Biochemist: The target is the delta subunit of DNA polymerase III from Bacteroidota, possibly just one domain of it.

Its sequence is: MDEVKQLVTDIKQKKLKPIYFLMGEEPYYIDKISNFIEDTVLSEEERGFNQMVLYGRDITIDDIVSNAKRYPMMAEYQVVIVKEAQDLSRTIEKLAVYADHPQPTTILVVNYKYKKIDKRKALYKALKNNGVVYESKKLYENK

The starting binder is an antibody Fv: VH: EVQLVESGGGLVQPGGSLRLSCAASGFTFNIYLMHWVRQAPGKGLEWVASINGKFGYTYYADSVKGRFTISADTSKNTAYLQMNSLRAEDTAVYYCARWSYKDSTFYWGQGTLVTVSS VL: DIQMTQSPSSLSASVGDRVTITCRASQSINKFLAWYQQKPGKAPKLLIYSTSILGSGVPSRFSGSRSGTDFTLTISSLQPEDFATYYCQQLFGFPLTFGQGTKVEIK

Co-folded model of the target and the binder:
């Protein structure tokens, strides 16, 4: 089964994970999954208090953690979407501490385009244990 | 028909205790946070405490930590504020408040007056 | 803690005037700011949440905007029922701090 289709199906069925780390060379599927979460997890009414979009060039890892630890005011979940998170690549491994003990009422989506994290380090292991790690690969090699 | 009704206010001496109740009716789902906000006579609004009914997490203003306890009984749709070791500066009207997704607004009770005086 | 500095503390205005009230946050609070109206002897009423979204039943003469950490409530044409005290509150994180209030009085 296509991994993207499985993720979308799980999200439609409210089988949500506290972290979606979307990485890799092909941005199309990163954007597809991220936009689906942004458009569907919370109702339009809930988004006003409970959904935010952050951009990697404007923030630090500590800022992501501070926002992700925020408790949803008026919904079951908050949604925090970090766009262009590859701009944080020098410090991305600092997210591992949060990923080991994520806020259960937060859905954190990290758009880490054109790069991937080291599978041997603590962040990758924390994400595999507590969330979703999706690698979007280019398909042109075996067309 | 959405209502929040506070009760339990009154006159109490310093060092005394009171328990406030906030009874809710006419609400739909999504009542995860209930808030207490107070207003001293002639002064502004001050957030006091909040409770998340789903996870049971509680949050307090520094001025009341260790003295006040917020709780909820979701089966009775009621929040409580147990106020111990009361001080003169706790004198205020105490409001409870909750967000309604159906009506896209905060509902507030009418307030209950707590007077702490010798 | 996040401080909310509200200005002015009071103002006098006439019916039909455009009124502007400002709140400044001591740090970023994203869009998570609400505005309330309170009349004497009554509980507060929500006007605006998430910076600019009108609460249910709130007249369109009320609007909210943001520039960085500076938030503005605007009443485009003041009506007799708008003479009240106005508060901002940040809903970004605990403690959920209020501004000190702005009393809008009839001139």
């Amino acid at each position: 089964m296509d991994e993207v289709k499985q993720l979308v199906t799980d999200i439609k069925q409210k089988k949500l994970k506290p972290i979606y780390f979307l990485m890799g060379e092909e941005p199309y599927y990163i954007d597809k999954i991220s936009n689906f979460i942004e458009d569907t997890v919370l109702s339009e009414e809930e988004r006003g208090f409970n959904q935010m979009v952050l951009y990697g060039r404007d923030i630090t890892i500590d800022d992501i953690v501070s926002n992700a630890k925020r408790y949803p005011m008026m919904a079951e979940y908050q949604v925090v979407i970090v766009k262009e998170a590859q701009d944080l690549s020098r410090t991305i491994e600092k997210l591992a501490v949060y990923a080991d003990h994520p806020q259960p009422t937060t859905i954190l989506v990290v758009n880490y385009k054109y790069k991937k994290i080291d599978k041997r380090k603590a962040l990758y292991k924390a994400l595999k244990n507590n969330g979703v790690v999706y690698e979007s690969k280019k398909l042109y090699e075996n067309k | 028909e959405v209502q929040l009704v506070e009760s339990g206010g009154g006159l109490v001496q310093p060092g005394g205790s009171l328990r406030l109740s906030c009874a809710a009716s006419g609400f739909t789902f999504n009542i995860y946070l209930m808030h207490w906000v107070r207003q001293a006579p002639g002064k502004g609004l001050e957030w006091v405490a909040s409770i998340n009914g789903k996870f049971g997490y509680t949050y307090y203003a520094d001025s009341v930590k260790g003295r006040f306890t917020i709780s909820a009984d979701t089966s009775k749709n009621t929040a409580y504020l147990q106020m111990n070791s009361l001080r003169a500066e706790d004198t205020a009207v105490y409001y409870c408040a909750r967000w309604s997704y159906k009506d896209s607004t905060f509902y507030w009770g009418q307030g209950t007056l707590v007077t702490v005086s010798s | 803690d996040i401080q909310m500095t509200q200005s002015p503390s009071s103002l006098s205005a006439s019916v039909g005037d455009r009124v502007t009230i400002t709140c400044r946050a001591s740090q970023s609070i994203n869009k998570f700011l609400a505005w309330y109206q309170q009349k004497p002897g009554k509980a507060p009423k929500l006007l605006i949440y998430s910076t600019s979204i009108l609460g249910s039943g709130v007249p369109s003469r009320f609007s909210g905007s943001r520039s960085g950490t500076d938030f503005t409530l605007t009443i485009s044409s003041l009506q007799p029922e708008d003479f009240a005290t106005y508060y901002c509150q940040q809903l970004f994180g605990f403690p959920l701090t209020f501004g000190q209030g702005t009393k809008v009085e009839i001139k």

Where is the site?

Structural biologist: It covers target residues Glu45 to Met52, Leu54, Asn67, the loop from Arg70 to Glu76, and Thr105. Antibody residues are labelled heavy or light and numbered sequentially along each chain. All structures and binding effects here are a model's predictions, presumably reasonable but not measured.

Biochemist: What does light Y49S do? This framework tyrosine grazes target Phe49.

Structural biologist: Predicted binding is essentially unchanged, so the starting design remains the running best. The variant has no reliable pose, but the ring seems to contribute little here.

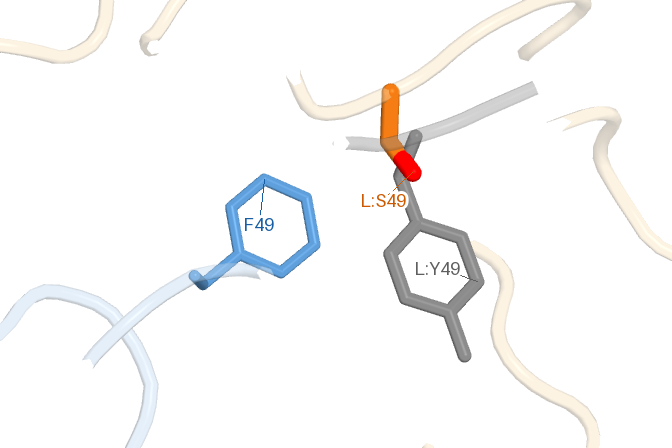
Light Y49S beside target Phe49, with the old side chain gray, the new one orange and the target blue. The close-ups each come from a single predicted structure, whose polar contacts are dashed; the text follows the consensus of the predictions, so the two can differ.

Biochemist: And heavy L33N with light G93D? The CDR-H1 leucine rests on target Met73, while the CDR-L3 glycine has no steady contact.

Structural biologist: The modelled interface improves, and both substitutions are kept. Heavy Asn33 lies against target Met74, and light Asp93 makes no lasting contact. The shift between methionines may help, but neither substitution can be credited alone.

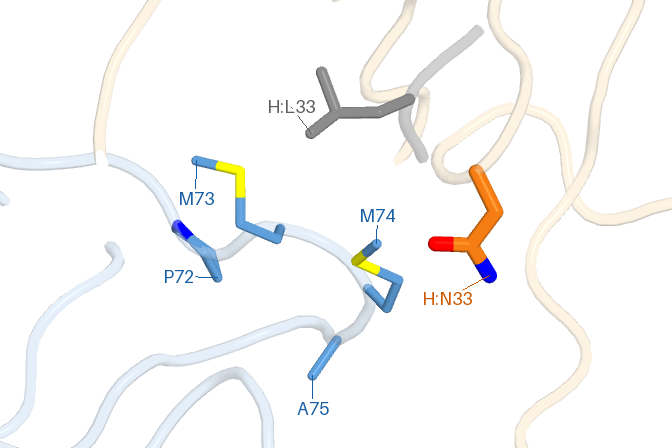
Heavy L33N with target Pro72 to Ala75.

Biochemist: What about light N30R, in CDR-L1, where the asparagine brushes target Met52 and Leu54?

Structural biologist: It is predicted to bind worse and is dropped. No dependable pose emerges, though a long, charged side chain may suit that hydrophobic patch poorly.

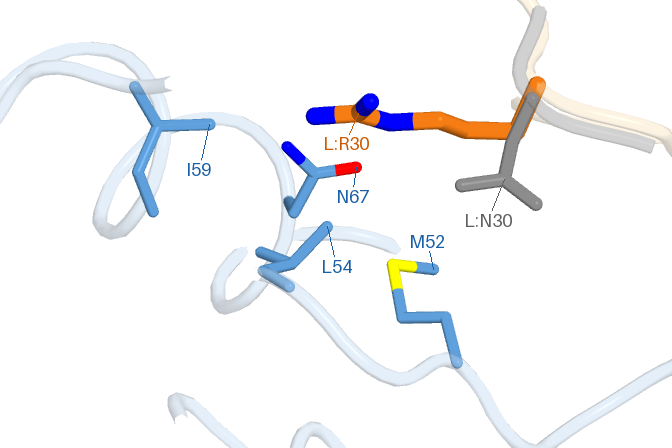
Light N30R near target Met52, Leu54, Ile59 and Asn67.

Biochemist: Nearby, light Phe32 sits against target Gly48, Phe49, Met52 and Arg70. How does F32V fare?

Structural biologist: The modelled interface deteriorates sharply, so phenylalanine stays. The pose is uncertain, but valine is probably too short to span those residues.

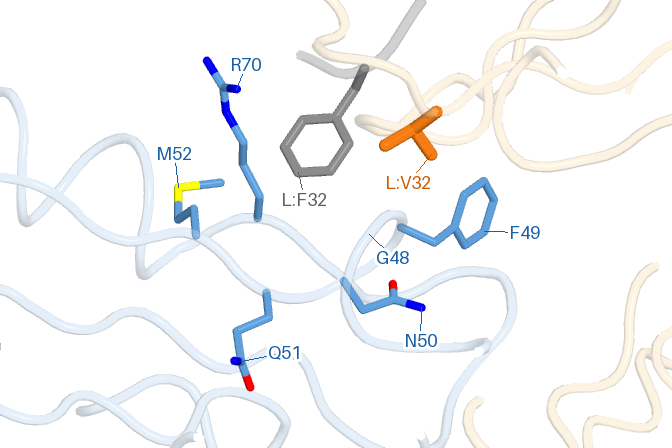
Light F32V with target Gly48 to Met52 and Arg70.

Biochemist: And light F32Y, amid the same residues?

Structural biologist: It is predicted to bind worse, though less severely than valine, and is also set aside. Again there is no trustworthy pose. Perhaps the ring fits but its added hydroxyl lacks room or a partner.

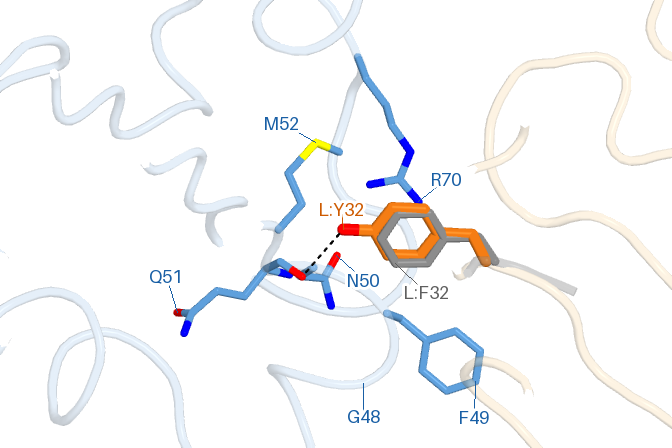
Light F32Y with target Gly48 to Met52 and Arg70.

Biochemist: In CDR-L3, light Leu91 touches target Phe49, and its backbone hydrogen-bonds to target Arg70. What comes of L91F?

Structural biologist: This variant is predicted to bind better and becomes the running best. The phenylalanine keeps both contacts and also reaches target Met74, probably filling that hydrophobic space more fully.

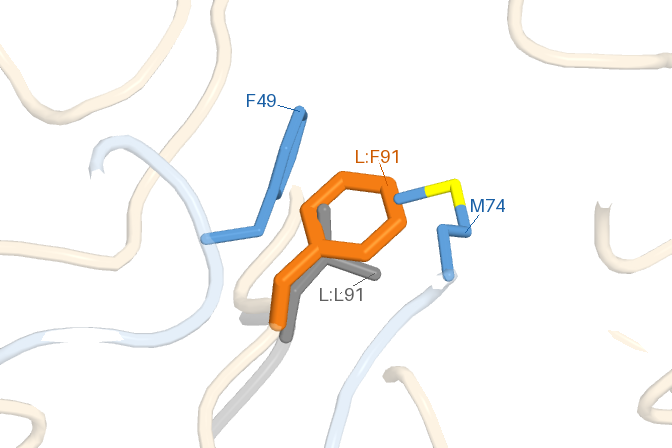
Light L91F with target Phe49 and Met74.

Biochemist: What of heavy F55L? That CDR-H2 ring lies against target Glu76 and Thr105.

Structural biologist: The modelled interface improves, so leucine is carried forward. It retains both neighbours, and heavy Asn52 gains a hydrogen bond to the backbone of target Ala75, although light Phe91 loses target Met74. A smaller side chain may let the loop settle closer.

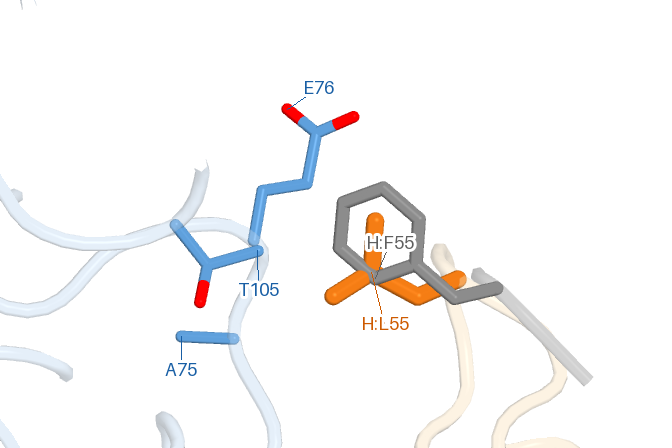
Heavy F55L with target Ala75, Glu76 and Thr105.

Biochemist: Take light N30S/F94W. The asparagine now leans on target Met52, and the CDR-L3 phenylalanine on target Met73.

Structural biologist: The pair is predicted to bind much worse and is discarded. Serine only skims Met52, while tryptophan touches target Tyr71 as well as Met73. Light Phe91 regains target Met74, but heavy Leu55 loses target Thr105. The bulkier ring might shift the antibody, but the serine could equally be responsible.

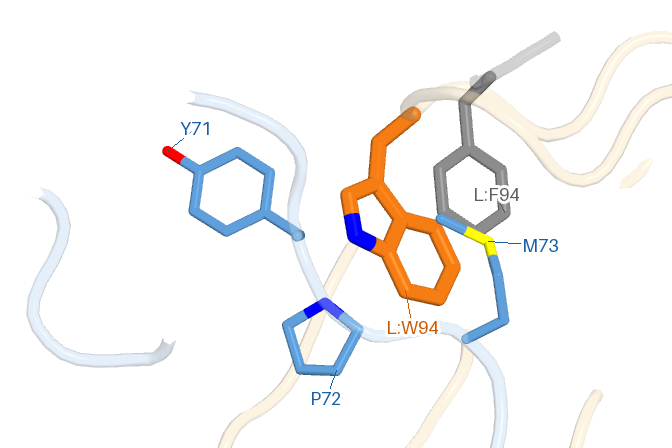
Light F94W with target Tyr71, Pro72 and Met73.

Biochemist: How about heavy N33G/Y57T? The asparagine contacts target Met74, and the CDR-H2 tyrosine just reaches target Thr105.

Structural biologist: Predicted binding is better, making this the running best. Glycine hardly meets Met74, and threonine has no stable contact. The contacts do not explain the gain, though removing bulk at either position might ease the fit.

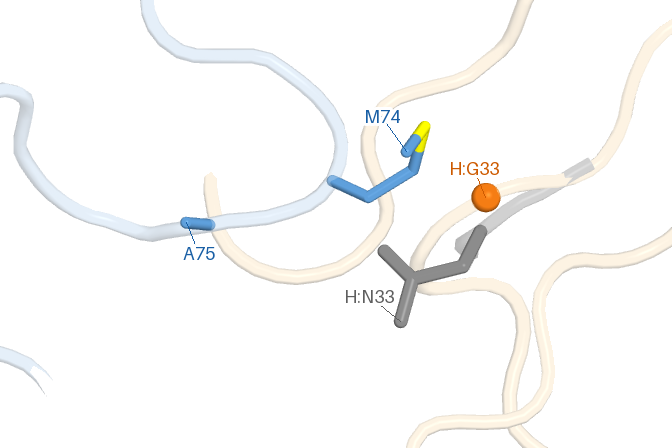
Heavy N33G with target Met74 and Ala75.

Biochemist: And light Y49W/S50L? The tyrosine now rests on target Phe49, while the CDR-L2 serine touches target Gly48 and hydrogen-bonds to its backbone.

Structural biologist: Here the modelled interface deteriorates, and neither is kept. Both new residues touch the same partners, but leucine has no hydroxyl to make the hydrogen bond. Light Asn30 also loses target Met52, and light Leu96 loses target Met73. The missing bond or the added bulk could be the cause.

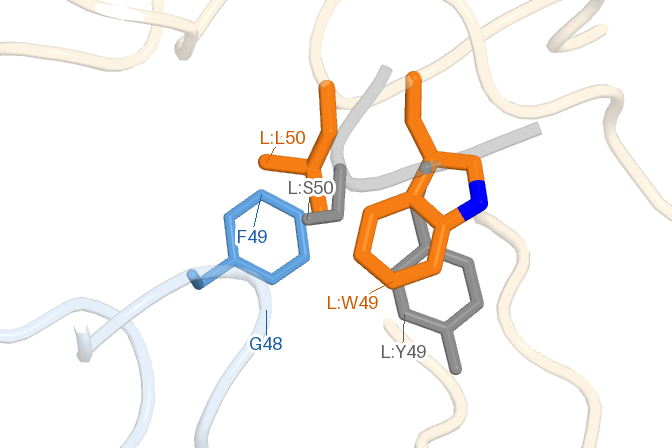
Light Y49W/S50L with target Gly48 and Phe49.

Biochemist: What does light F32R do in place of the ring contacting target Gly48, Phe49, Met52 and Arg70?

Structural biologist: It is predicted to bind far worse, so the running best stands. The arginine lies against target Phe49 and Asn50 and hydrogen-bonds to their backbones, but brings positive charge close to target Arg70. Despite new contacts elsewhere, light Lys31 loses its hydrogen bond to target Gln51, light Phe91 its bond to Arg70, and heavy Lys54 its packing on target Glu76. Repulsion probably compounds the loss of the ring.

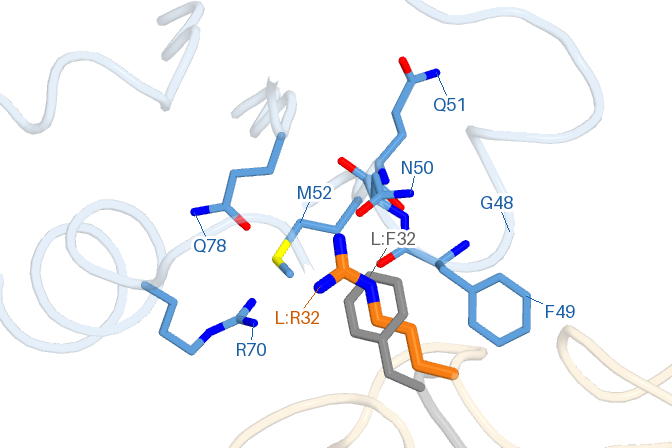
Light F32R with target Gly48 to Met52, Arg70 and Gln78.

Biochemist: Consider heavy G33I with light F32M. The glycine grazes target Met74, and the phenylalanine has those same contacts.

Structural biologist: The modelled interface deteriorates greatly, and the pair is rejected. No pose is reliable. Losing the ring would fit the other results at light position 32, but isoleucine may also crowd Met74.

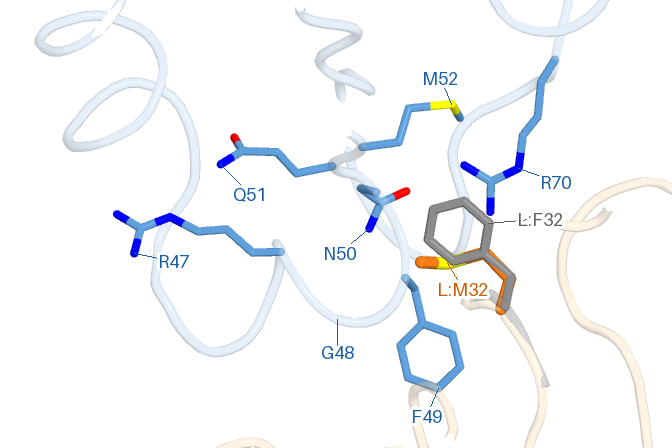
Light F32M, laid onto the earlier design's pose, with target Arg47 to Met52 and Arg70.

Biochemist: What about light K31S/L96A? The CDR-L1 lysine hydrogen-bonds to the backbones of target Arg47 and Gln51, and the CDR-L3 leucine meets target Met73.

Structural biologist: Predicted binding is much worse, so both original residues stay. Neither replacement keeps a steady contact, although light Phe91 picks up Met73. Both are probably too short, and their shares of the loss cannot be separated.

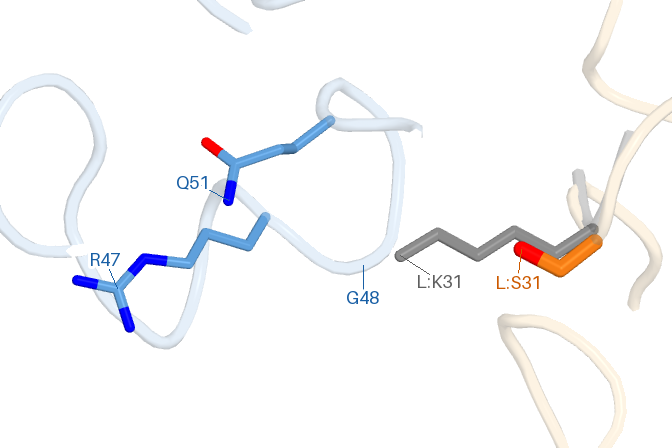
Light K31S with target Arg47, Gly48 and Gln51.

Biochemist: And heavy K54R, where the CDR-H2 lysine lies along target Ala75 and Glu76?

Structural biologist: The modelled interface holds level, and lysine is retained. Arginine keeps those contacts and adds salt bridges to target Glu46 and Glu76. Such bridges may only repay the cost of shedding water.

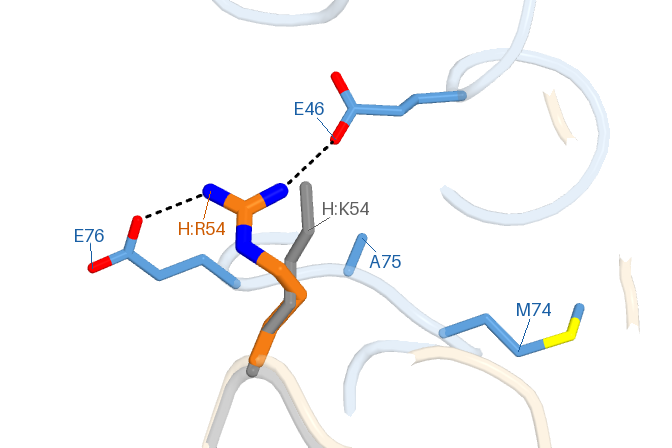
Heavy K54R with target Glu46, Met74, Ala75 and Glu76.

Biochemist: What happens with light F92N? This CDR-L3 ring covers target Asn67 and Arg70, and the backbone hydrogen-bonds to Arg70.

Structural biologist: It is predicted to bind about equally well, leaving the running best unchanged. Asparagine loses the packing but preserves the backbone bond, suggesting that the ring is dispensable.

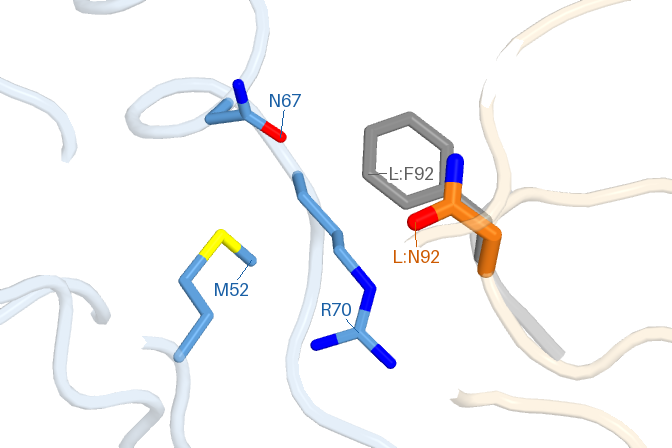
Light F92N with target Met52, Asn67 and Arg70.

Biochemist: Which design is best overall?

Structural biologist: The one carrying heavy L33G/F55L/Y57T and light L91F/G93D. It is predicted to bind far better than the start, with a confidently modelled interface.

Its sequence is: VH: EVQLVESGGGLVQPGGSLRLSCAASGFTFNIYGMHWVRQAPGKGLEWVASINGKLGTTYYADSVKGRFTISADTSKNTAYLQMNSLRAEDTAVYYCARWSYKDSTFYWGQGTLVTVSS VL: DIQMTQSPSSLSASVGDRVTITCRASQSINKFLAWYQQKPGKAPKLLIYSTSILGSGVPSRFSGSRSGTDFTLTISSLQPEDFATYYCQQFFDFPLTFGQGTKVEIK

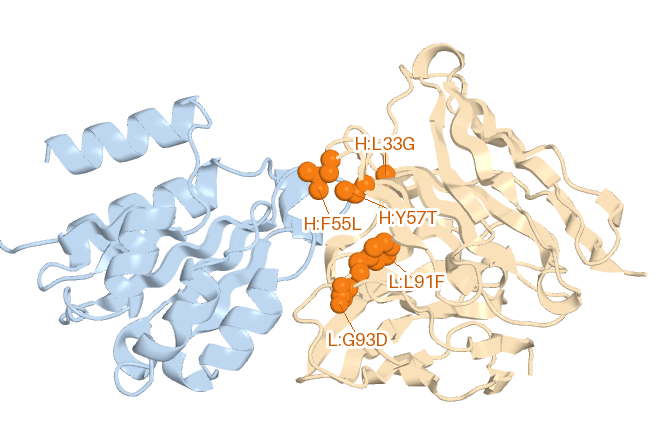
The final complex, with the target pale blue, the binder pale orange and side chains differing from the start as orange spheres.

Biochemist: So what does this target want?

Structural biologist: The predictions favor aromatic and hydrophobic cover for target Phe49, Met52, Met73 and Met74. Light 32 has the clearest preference, for phenylalanine, and light 91 does better with phenylalanine than leucine. Heavy Trp99, Tyr101 and Phe106 surround target Met74, though they are never varied. Light Phe94 and Leu96 cover target Met73, while light Lys31 and Ser50 hydrogen-bond to the target backbone. These look worth keeping, on evidence from paired substitutions.

Leucine is favored over phenylalanine at heavy 55, and small residues at heavy 33 and 57 do well together. Heavy 54 accepts lysine or arginine, and light 92 seems to contribute through its backbone. The predictions argue against arginine at light 30 or 32, and against even an added hydroxyl on the light Phe32 ring.